Editing a nanobody against a carboxylate-amine ligase

A tyrosine on a loop next to a small sheet was the landmark of this site on the target, a carboxylate-amine ligase, and the starting nanobody touched it with both CDR1 and CDR2. Every binding outcome here is a prediction drawn from modeled target-binder complexes, not a measurement.

Target sequence: MKYKLFRSPGDLDKAVRKHELVAVETGKNIDDVADALIRAVRDDLAEMPEYAHCETAAYAPEPVQEHRRVRRYQYEMMGVVYPQYAEKNILIDYGVIEEAE

Starting nanobody: EVQLVESGGGLVQAGGSLRLSCAASGRTSSIIQYGWFRQAPGKERTFVARILVLSGFTYYADSVKGRFTISRDNAKNTVYLQMNSLKPEDTAIYYCAAHDLRDRSGEYNYWGQGTQVTVSS

Folding the sequences together gives this model.
Amino acid sequence: MKYKLFRSPGDLDKAVRKHELVAVETGKNIDDVADALIRAVRDDLAEMPEYAHCETAAYAPEPVQEHRRVRRYQYEMMGVVYPQYAEKNILIDYGVIEEAE
Amino acid sequence: EVQLVESGGGLVQAGGSLRLSCAASGRTSSIIQYGWFRQAPGKERTFVARILVLSGFTYYADSVKGRFTISRDNAKNTVYLQMNSLKPEDTAIYYCAAHDLRDRSGEYNYWGQGTQVTVSS
């Protein structure tokens, strides 16, 4: 199975930005590639210059939830940025497409 | 459906110490950080400290840095605030707060009822 990781638009209804391919991982199933996808999200956050001095986290892939049905993604992931001087965290959505090889 | 309950507040003399506890219960598996806030009489609620669940990284307000320590016991779902070298200006109601990842606003969406800390001179 091929797993394509995309940075999903933060506001799909407003279409503020295009989603971008961040990484491609190959494995038997989602659990097989989960750690690699987590690292890819963290690397993507680390490349964002506006957050260069912030702590960040990446959370494991989860099946797309009912209220967030985006037809093309089979899994969703979350990147979180923790600004040092702000109480509000920044959440960055990612989508994962599962494809047969 | 997360409940946060603070305890450990009370009256203490300046220079003294207190340890606050925040017991988290309910659906806590998606909480990504905990924080302590305080509100003095007639003032706005202000940030004190926070801890990130995944990394354990901590942040402090400048006014408490070096005196207060936030920590977490993963097994007990309990967050602590160790307060040392207390000053009268630390007198406030202290609130525990949590951010659930499912709340996409990025804000703290669960709050405790608060515990009173009074520091006498």
């Amino acid at each position: 199975m091929k797993y394509k990781l995309f940075r999903s638009p933060g506001d799909l209804d407003k279409a503020v930005r295009k989603h971008e391919l961040v990484a491609v991982e190959t494995g038997k199933n989602i659990d097989d590639v989960a750690d690699a996808l987590i690292r890819a999200v963290r690397d993507d956050l680390a490349e964002m210059p506006e957050y260069a001095h912030c702590e960040t986290a990446a959370y494991a892939p989860e099946p797309v939830q009912e209220h967030r049905r985006v037809r093309r993604y089979q899994y969703e992931m979350m990147g979180v940025v923790y600004p040092q001087y702000a109480e509000k965290n920044i959440l960055i959505d990612y989508g994962v497409i599962e494809e047969a090889e | 459906e997360v409940q946060l309950v603070e305890s450990g507040g009370g009256l203490v003399q300046a220079g003294g110490s207190l340890r606050l506890s925040c017991a988290a219960s309910g659906r806590t598996s998606s909480i990504i950080q905990y924080g302590w806030f305080r509100q003095a009489p007639g003032k706005e609620r202000t940030f004190v400290a926070r801890i990130l669940v995944l990394s354990g990284f901590t942040y402090y307000a400048d006014s408490v840095k070096g005196r207060f320590t936030i920590s977490r016991d993963n097994a007990k779902n309990t967050v602590y605030l160790q307060m040392n070298s207390l000053k009268p200006e630390d007198t406030a109601i202290y609130y525990c707060a949590a951010h659930d990842l499912r709340d996409r606003s990025g804000e703290y969406n669960y709050w405790g009822q608060g515990t009173q800390v009074t520091v006498s001179s």

Numbering runs sequentially along each chain, with no antibody scheme. The landmark is target Tyr82, and both chains have a Tyr59. Edits always refer to the binder. Each mutant was built on and compared with the reference, meaning the best design up to that point.

1. Q33M+H99K. Binder Gln33 in CDR1 packed on target Tyr82, and His99 in CDR3 lay against target Asn89 and hydrogen bonded to it. The mutant came out far behind in the prediction. It had no reliable pose, and the loss could not be assigned to either edit.

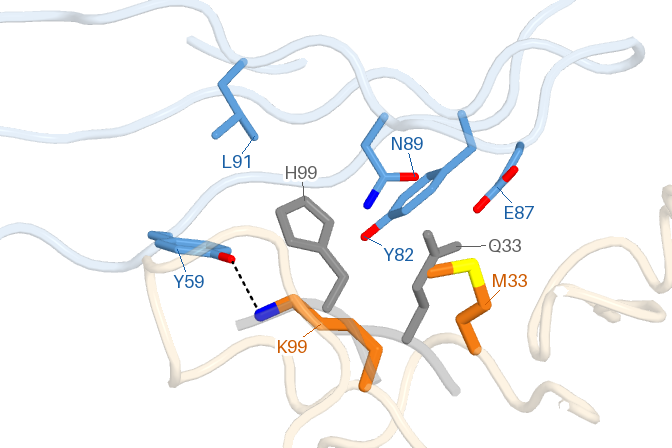
Q33M+H99K near target Tyr82 and Asn89, with old side chains in gray, new ones in orange and target residues in blue. Only one of the repeated predictions is pictured each time, with dashes for its possible hydrogen bonds; the text follows the consensus of the predictions, so the two can differ.

2. R102N+G106T. In CDR3, Arg102 had no steady contact, while Gly106 made a backbone-to-backbone hydrogen bond with target Asn89. Predicted affinity decreased, and the pose was uncertain. A branched threonine may have disturbed that pairing, though the edits were not separated.

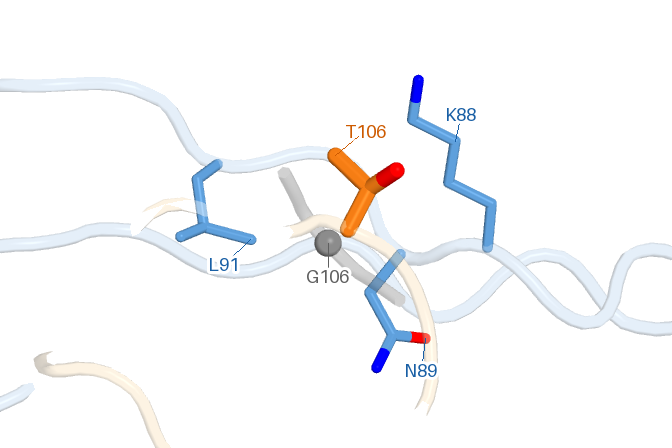
G106T overlaid on the reference pose, beside target Lys88, Asn89 and Leu91.

3. L52Y+Y59F. Leu52 in CDR2 packed on target Glu55 and Tyr82. Binder Tyr59 hydrogen bonded to the backbone of target Tyr82 and rested on target Gln84. The pair was expected to hurt badly and gave no dependable pose. Extra bulk at 52, the missing hydroxyl at 59, or both could have been responsible.

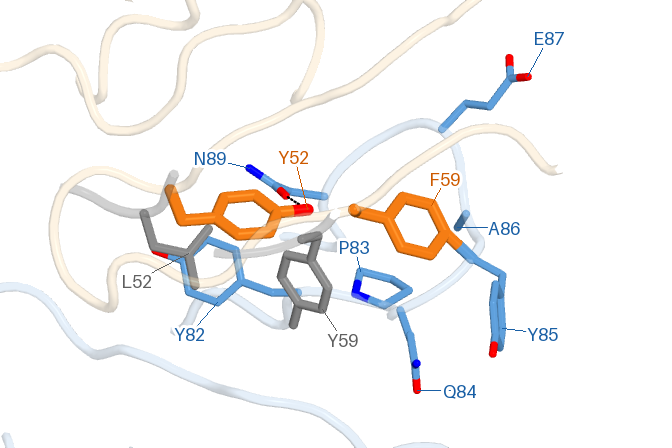
L52Y+Y59F along the target loop from Tyr82 to Asn89.

4. L101R+D103P. In CDR3, Leu101 sat on target Tyr59 and Met78, and Asp103 grazed target Leu91. Predicted affinity fell sharply, with no settled pose. Arginine would put a charge on a greasy patch and proline would restrict the loop, so either was a plausible cause.

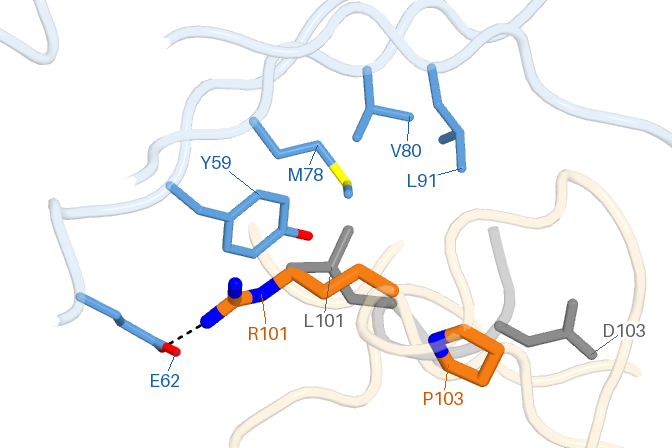
L101R+D103P near target Tyr59, Met78, Val80 and Leu91.

5. R50L. Arg50 in CDR2 hydrogen bonded to target Asn89 and the backbone of target Pro83. This mutant came out behind in the prediction. Its placement was uncertain, but a leucine side chain cannot form those bonds, which probably contributed.

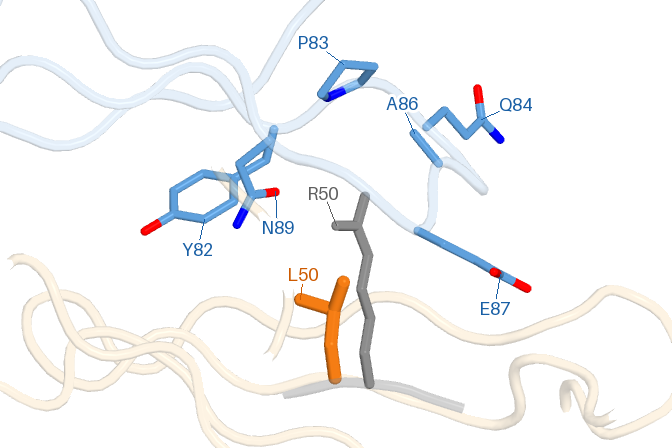
R50L facing target Tyr82, Pro83 and Asn89.

6. R50K. This edit kept the positive charge of the same arginine, the partner of target Pro83 and Asn89. It was expected to hurt binding, and no trustworthy pose emerged. Charge alone was apparently insufficient, perhaps because lysine lacks arginine's broad array of hydrogen bond donors.

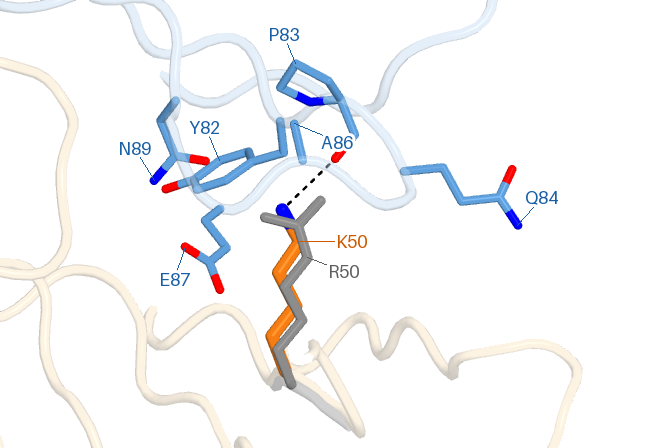
R50K beside target Pro83, Gln84 and Asn89.

7. S105D. Ser105 in CDR3 only brushed target Lys88 and Asn89. Predicted affinity decreased. The pose was unresolved, and the serine's faint contacts did not explain the loss.

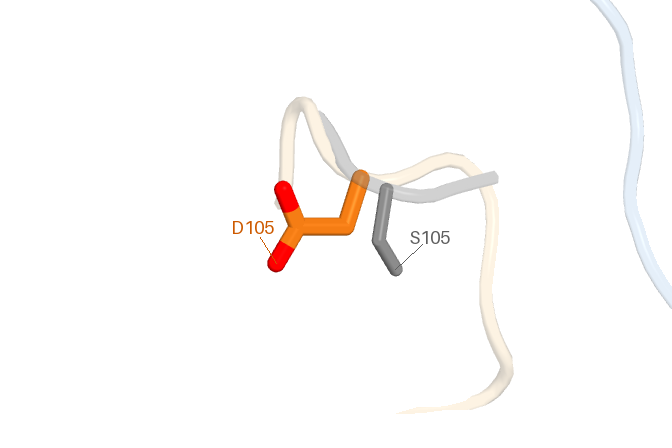
S105D, with no target residue close enough to be drawn.

8. Q33L+Y59H. Both old residues touched target Tyr82, Gln33 by packing and binder Tyr59 by a hydrogen bond to its backbone. The prediction put this mutant far behind, without a credible pose. Disturbing both neighbors of that tyrosine may have been too much, but their shares were unknown.

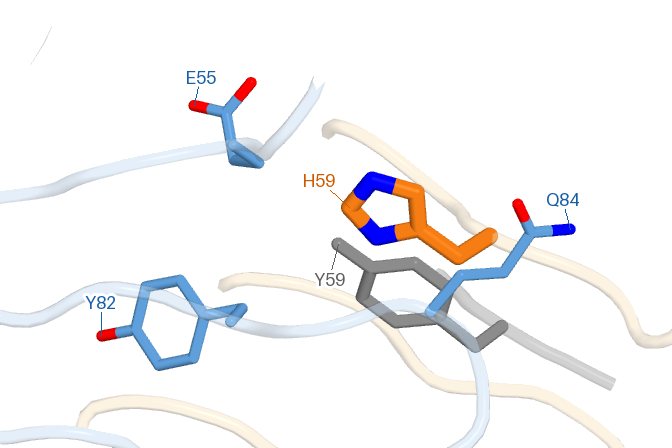
Y59H near target Glu55, Tyr82 and Gln84.

9. I32L+R104L. Ile32 in CDR1 packed on target Tyr59, Val80 and Tyr82. Arg104 in CDR3 lay on target Met78 and formed salt bridges with target Glu76 and Asp93, close to the like charge of target Arg68. A large drop in predicted affinity followed, and the pose was unclear. Leucine at 104 could form no salt bridge, though the edit at 32 might have sufficed.

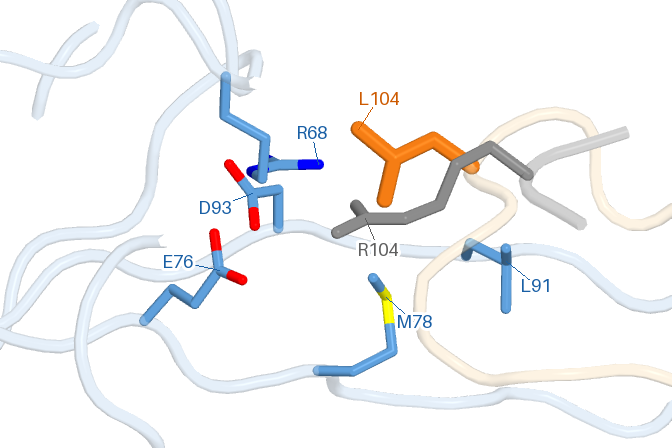
R104L among target Arg68, Glu76, Met78 and Asp93.

10. L52W. Leu52, which lay against target Glu55 and Tyr82, was edited alone. Tryptophan was expected to hurt, and the model found no convincing pose. Taken with the tyrosine in mutant 3, this suggested limited room for large rings.

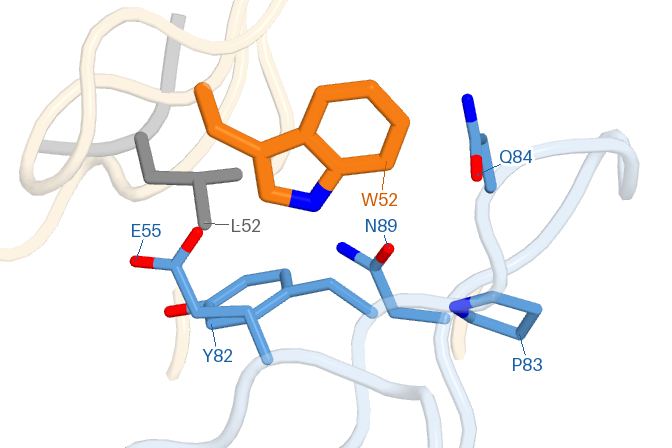
L52W next to target Glu55 and Tyr82.

11. L54Q. Leu54 in CDR2 packed on target Tyr59. The mutant came out ahead in the prediction and became the reference. Gln54 hydrogen bonded to target Arg42 and the backbone of target Ala58. Its amide probably suited this strand because it could engage polar groups that leucine could not.

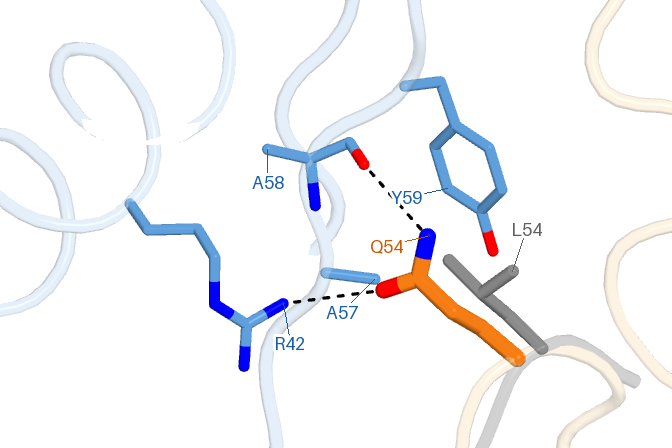
L54Q with target Arg42, Ala57, Ala58 and Tyr59.

12. R50K. In the new reference, Arg50 bonded to target Asn89 and the backbone of target Pro83 and Gln84. Predicted affinity decreased with lysine, as before. Lys50 retained only the Pro83 bond, and binder Gln54 lost its bond to target Ala58. Lysine seemed unable to span the loop as arginine had.

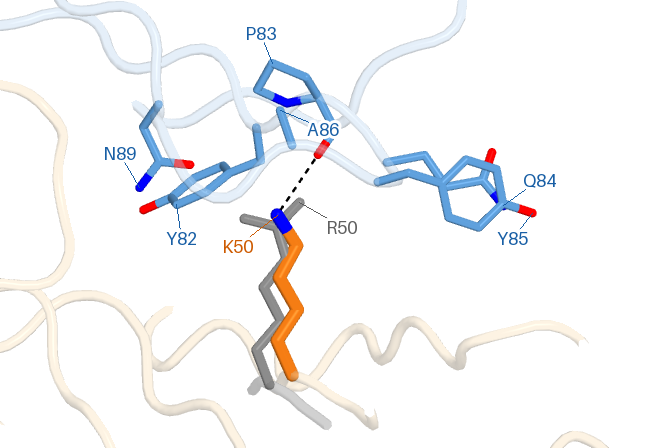
R50K with target Pro83, Gln84 and Asn89.

13. Q33N. Gln33, which packed on target Tyr82, was shortened by one methylene. The mutant fell far behind in the prediction and had no reliable pose. Since the amide was kept, the side chain's reach and fit probably mattered.

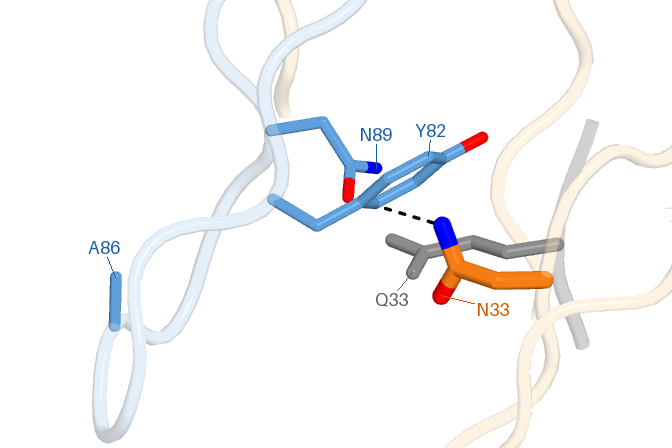
Q33N near target Tyr82, Ala86 and Asn89.

14. I32L. Ile32, nestled against target Tyr59, Val80 and Tyr82, was swapped for its isomer. Predicted affinity decreased steeply, leaving the pose in doubt. The patch apparently depended on isoleucine's branching near the backbone. This edit alone could have accounted for the loss in mutant 9.

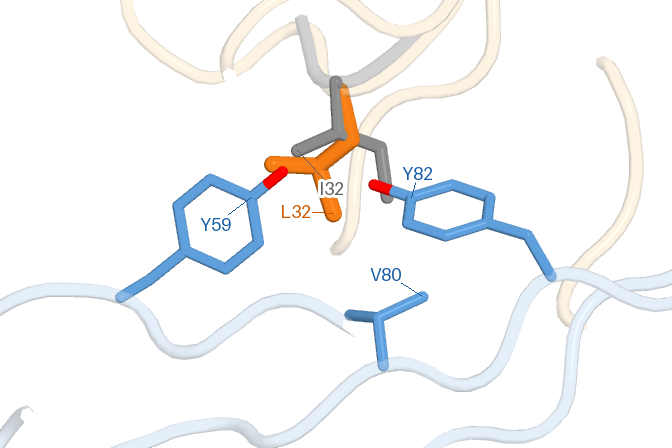
I32L overlaid on the reference pose, against target Tyr59, Val80 and Tyr82.

15. G106K. Gly106 paired its backbone with that of target Asn89. Lysine was expected to hurt severely, and no firm pose was found. Together with mutant 2, this suggested that the pairing left little space for a side chain or needed glycine's flexibility.

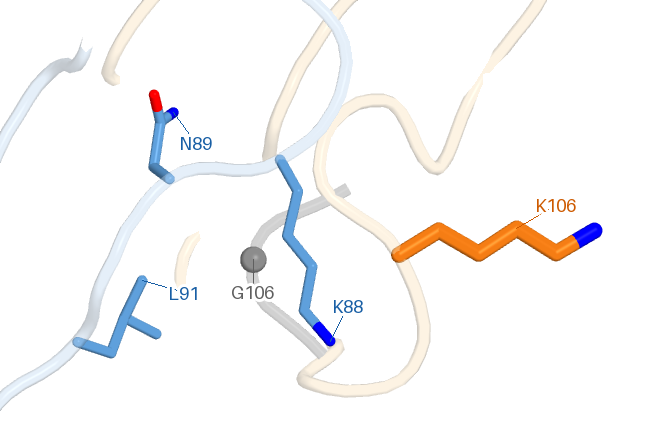
G106K overlaid on the reference pose, near target Lys88, Asn89 and Leu91.

16. R50F+Y59A. Arg50 bonded to target Pro83, Gln84 and Asn89, while binder Tyr59 bonded to target Tyr82 and packed on Gln84. Predicted affinity was essentially unchanged, so the reference stayed. Phe50 packed on target Tyr82, and Ala59 still touched Gln84. Binder Gln33 gained a hydrogen bond to target Asn89, Phe47 met target Tyr85, and Tyr108 paired backbones with target Glu87. Meanwhile binder Ile32, Leu52 and Gln54 lost their contacts with target Val80, Glu55 and Ala58, respectively. The rearrangement seemed an even trade, so Arg50 was replaceable in this combination.

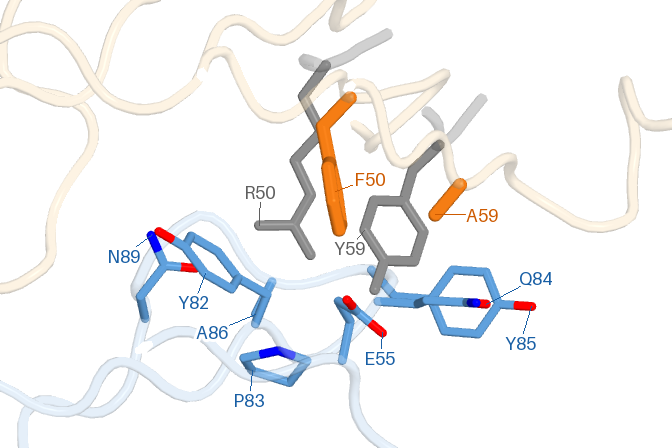
R50F+Y59A around target Tyr82, Pro83, Gln84 and Asn89.

17. Q33W. The glutamine resting on target Tyr82 was exchanged for the largest aromatic residue. This mutant came out far behind in the prediction, with no dependable pose. Every mutant that replaced Gln33 had fared very poorly, which pointed to a narrow tolerance in size and polarity.

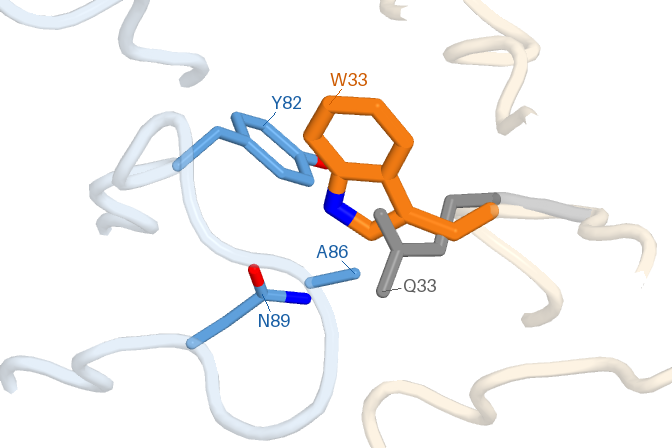
Q33W overlaid on the reference pose, near target Tyr82, Ala86 and Asn89.

18. V53D. Val53 in CDR2 had no steady contact with the target. Predicted affinity increased, and this mutant, carrying L54Q, became the reference. Asp53 hydrogen bonded to target Tyr59, whose hydroxyl is a natural partner for a carboxylate. Binder Gln54 now packed on target Ala57 and Tyr59, and the backbone of Ile32 bonded to target Tyr82, while binder Tyr59 lost its own bond there. The new polar anchor likely helped seat both loops.

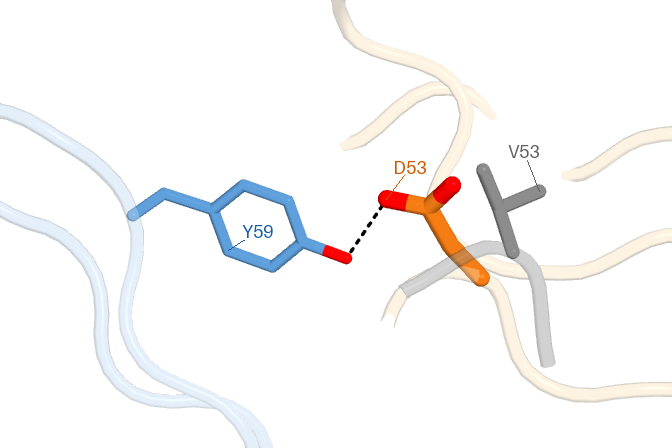
V53D beside target Tyr59.

19. L101I+D103N. In the reference, Leu101 packed only on target Tyr59, and Asp103 skimmed target Leu91. The pair was expected to help and was kept. Ile101 touched both target Tyr59 and Met78, while Asn103 remained marginal. Better packing may have contributed, as may removing a negative charge near target Asp93, but neither edit was tested alone.

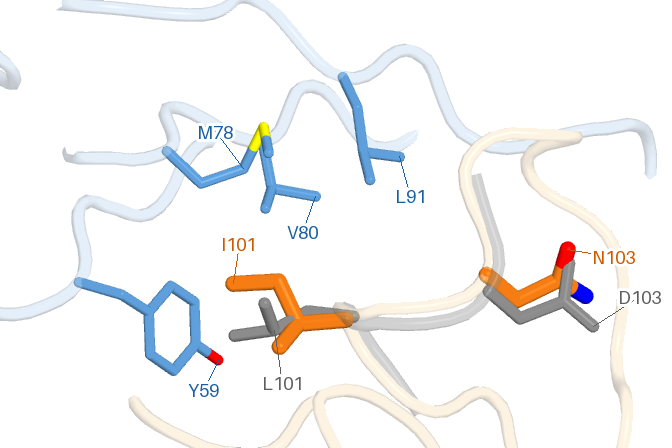
L101I+D103N with target Tyr59, Met78, Val80 and Leu91.

The best design was V53D+L54Q+L101I+D103N. It came out far ahead of the start in the prediction, with a confidently modeled interface.

Final nanobody: EVQLVESGGGLVQAGGSLRLSCAASGRTSSIIQYGWFRQAPGKERTFVARILDQSGFTYYADSVKGRFTISRDNAKNTVYLQMNSLKPEDTAIYYCAAHDIRNRSGEYNYWGQGTQVTVSS

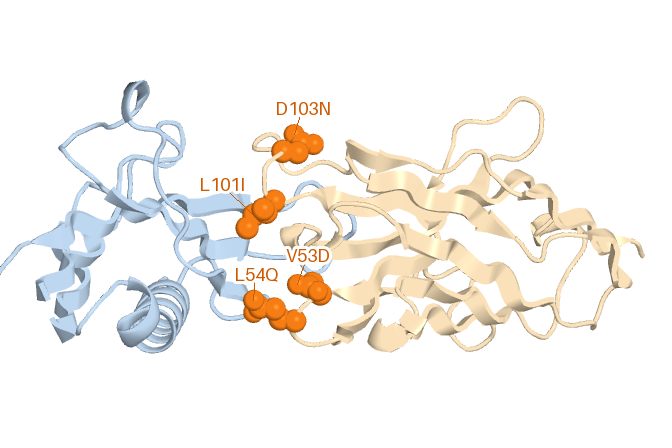
The whole final complex, with the target in pale blue, the binder in pale orange and the side chains that differ from the start as orange spheres.

Against this target, the predictions favored closely fitted aliphatic side chains on the patch formed by target Tyr59, Met78 and Val80: isoleucine at binder 32, and isoleucine or leucine at 101. Beside that patch, they favored polar residues, with binder Asp53 bonding to target Tyr59 and Gln54 to the backbone of target Ala58.

Around target Tyr82 and its loop, the predictions favored keeping binder Gln33, Leu52 and Arg50, with Gly106 for backbone pairing with target Asn89. Binder His99 also bonded to Asn89, and Arg104 formed a salt bridge with target Asp93, though neither was edited alone. The edits to avoid, by these predictions, were large rings at 33 or 52, added side chains at 106, aspartate at 105 and leucine alone at 50. Even the conservative-looking I32L, Q33N and R50K were expected to hurt.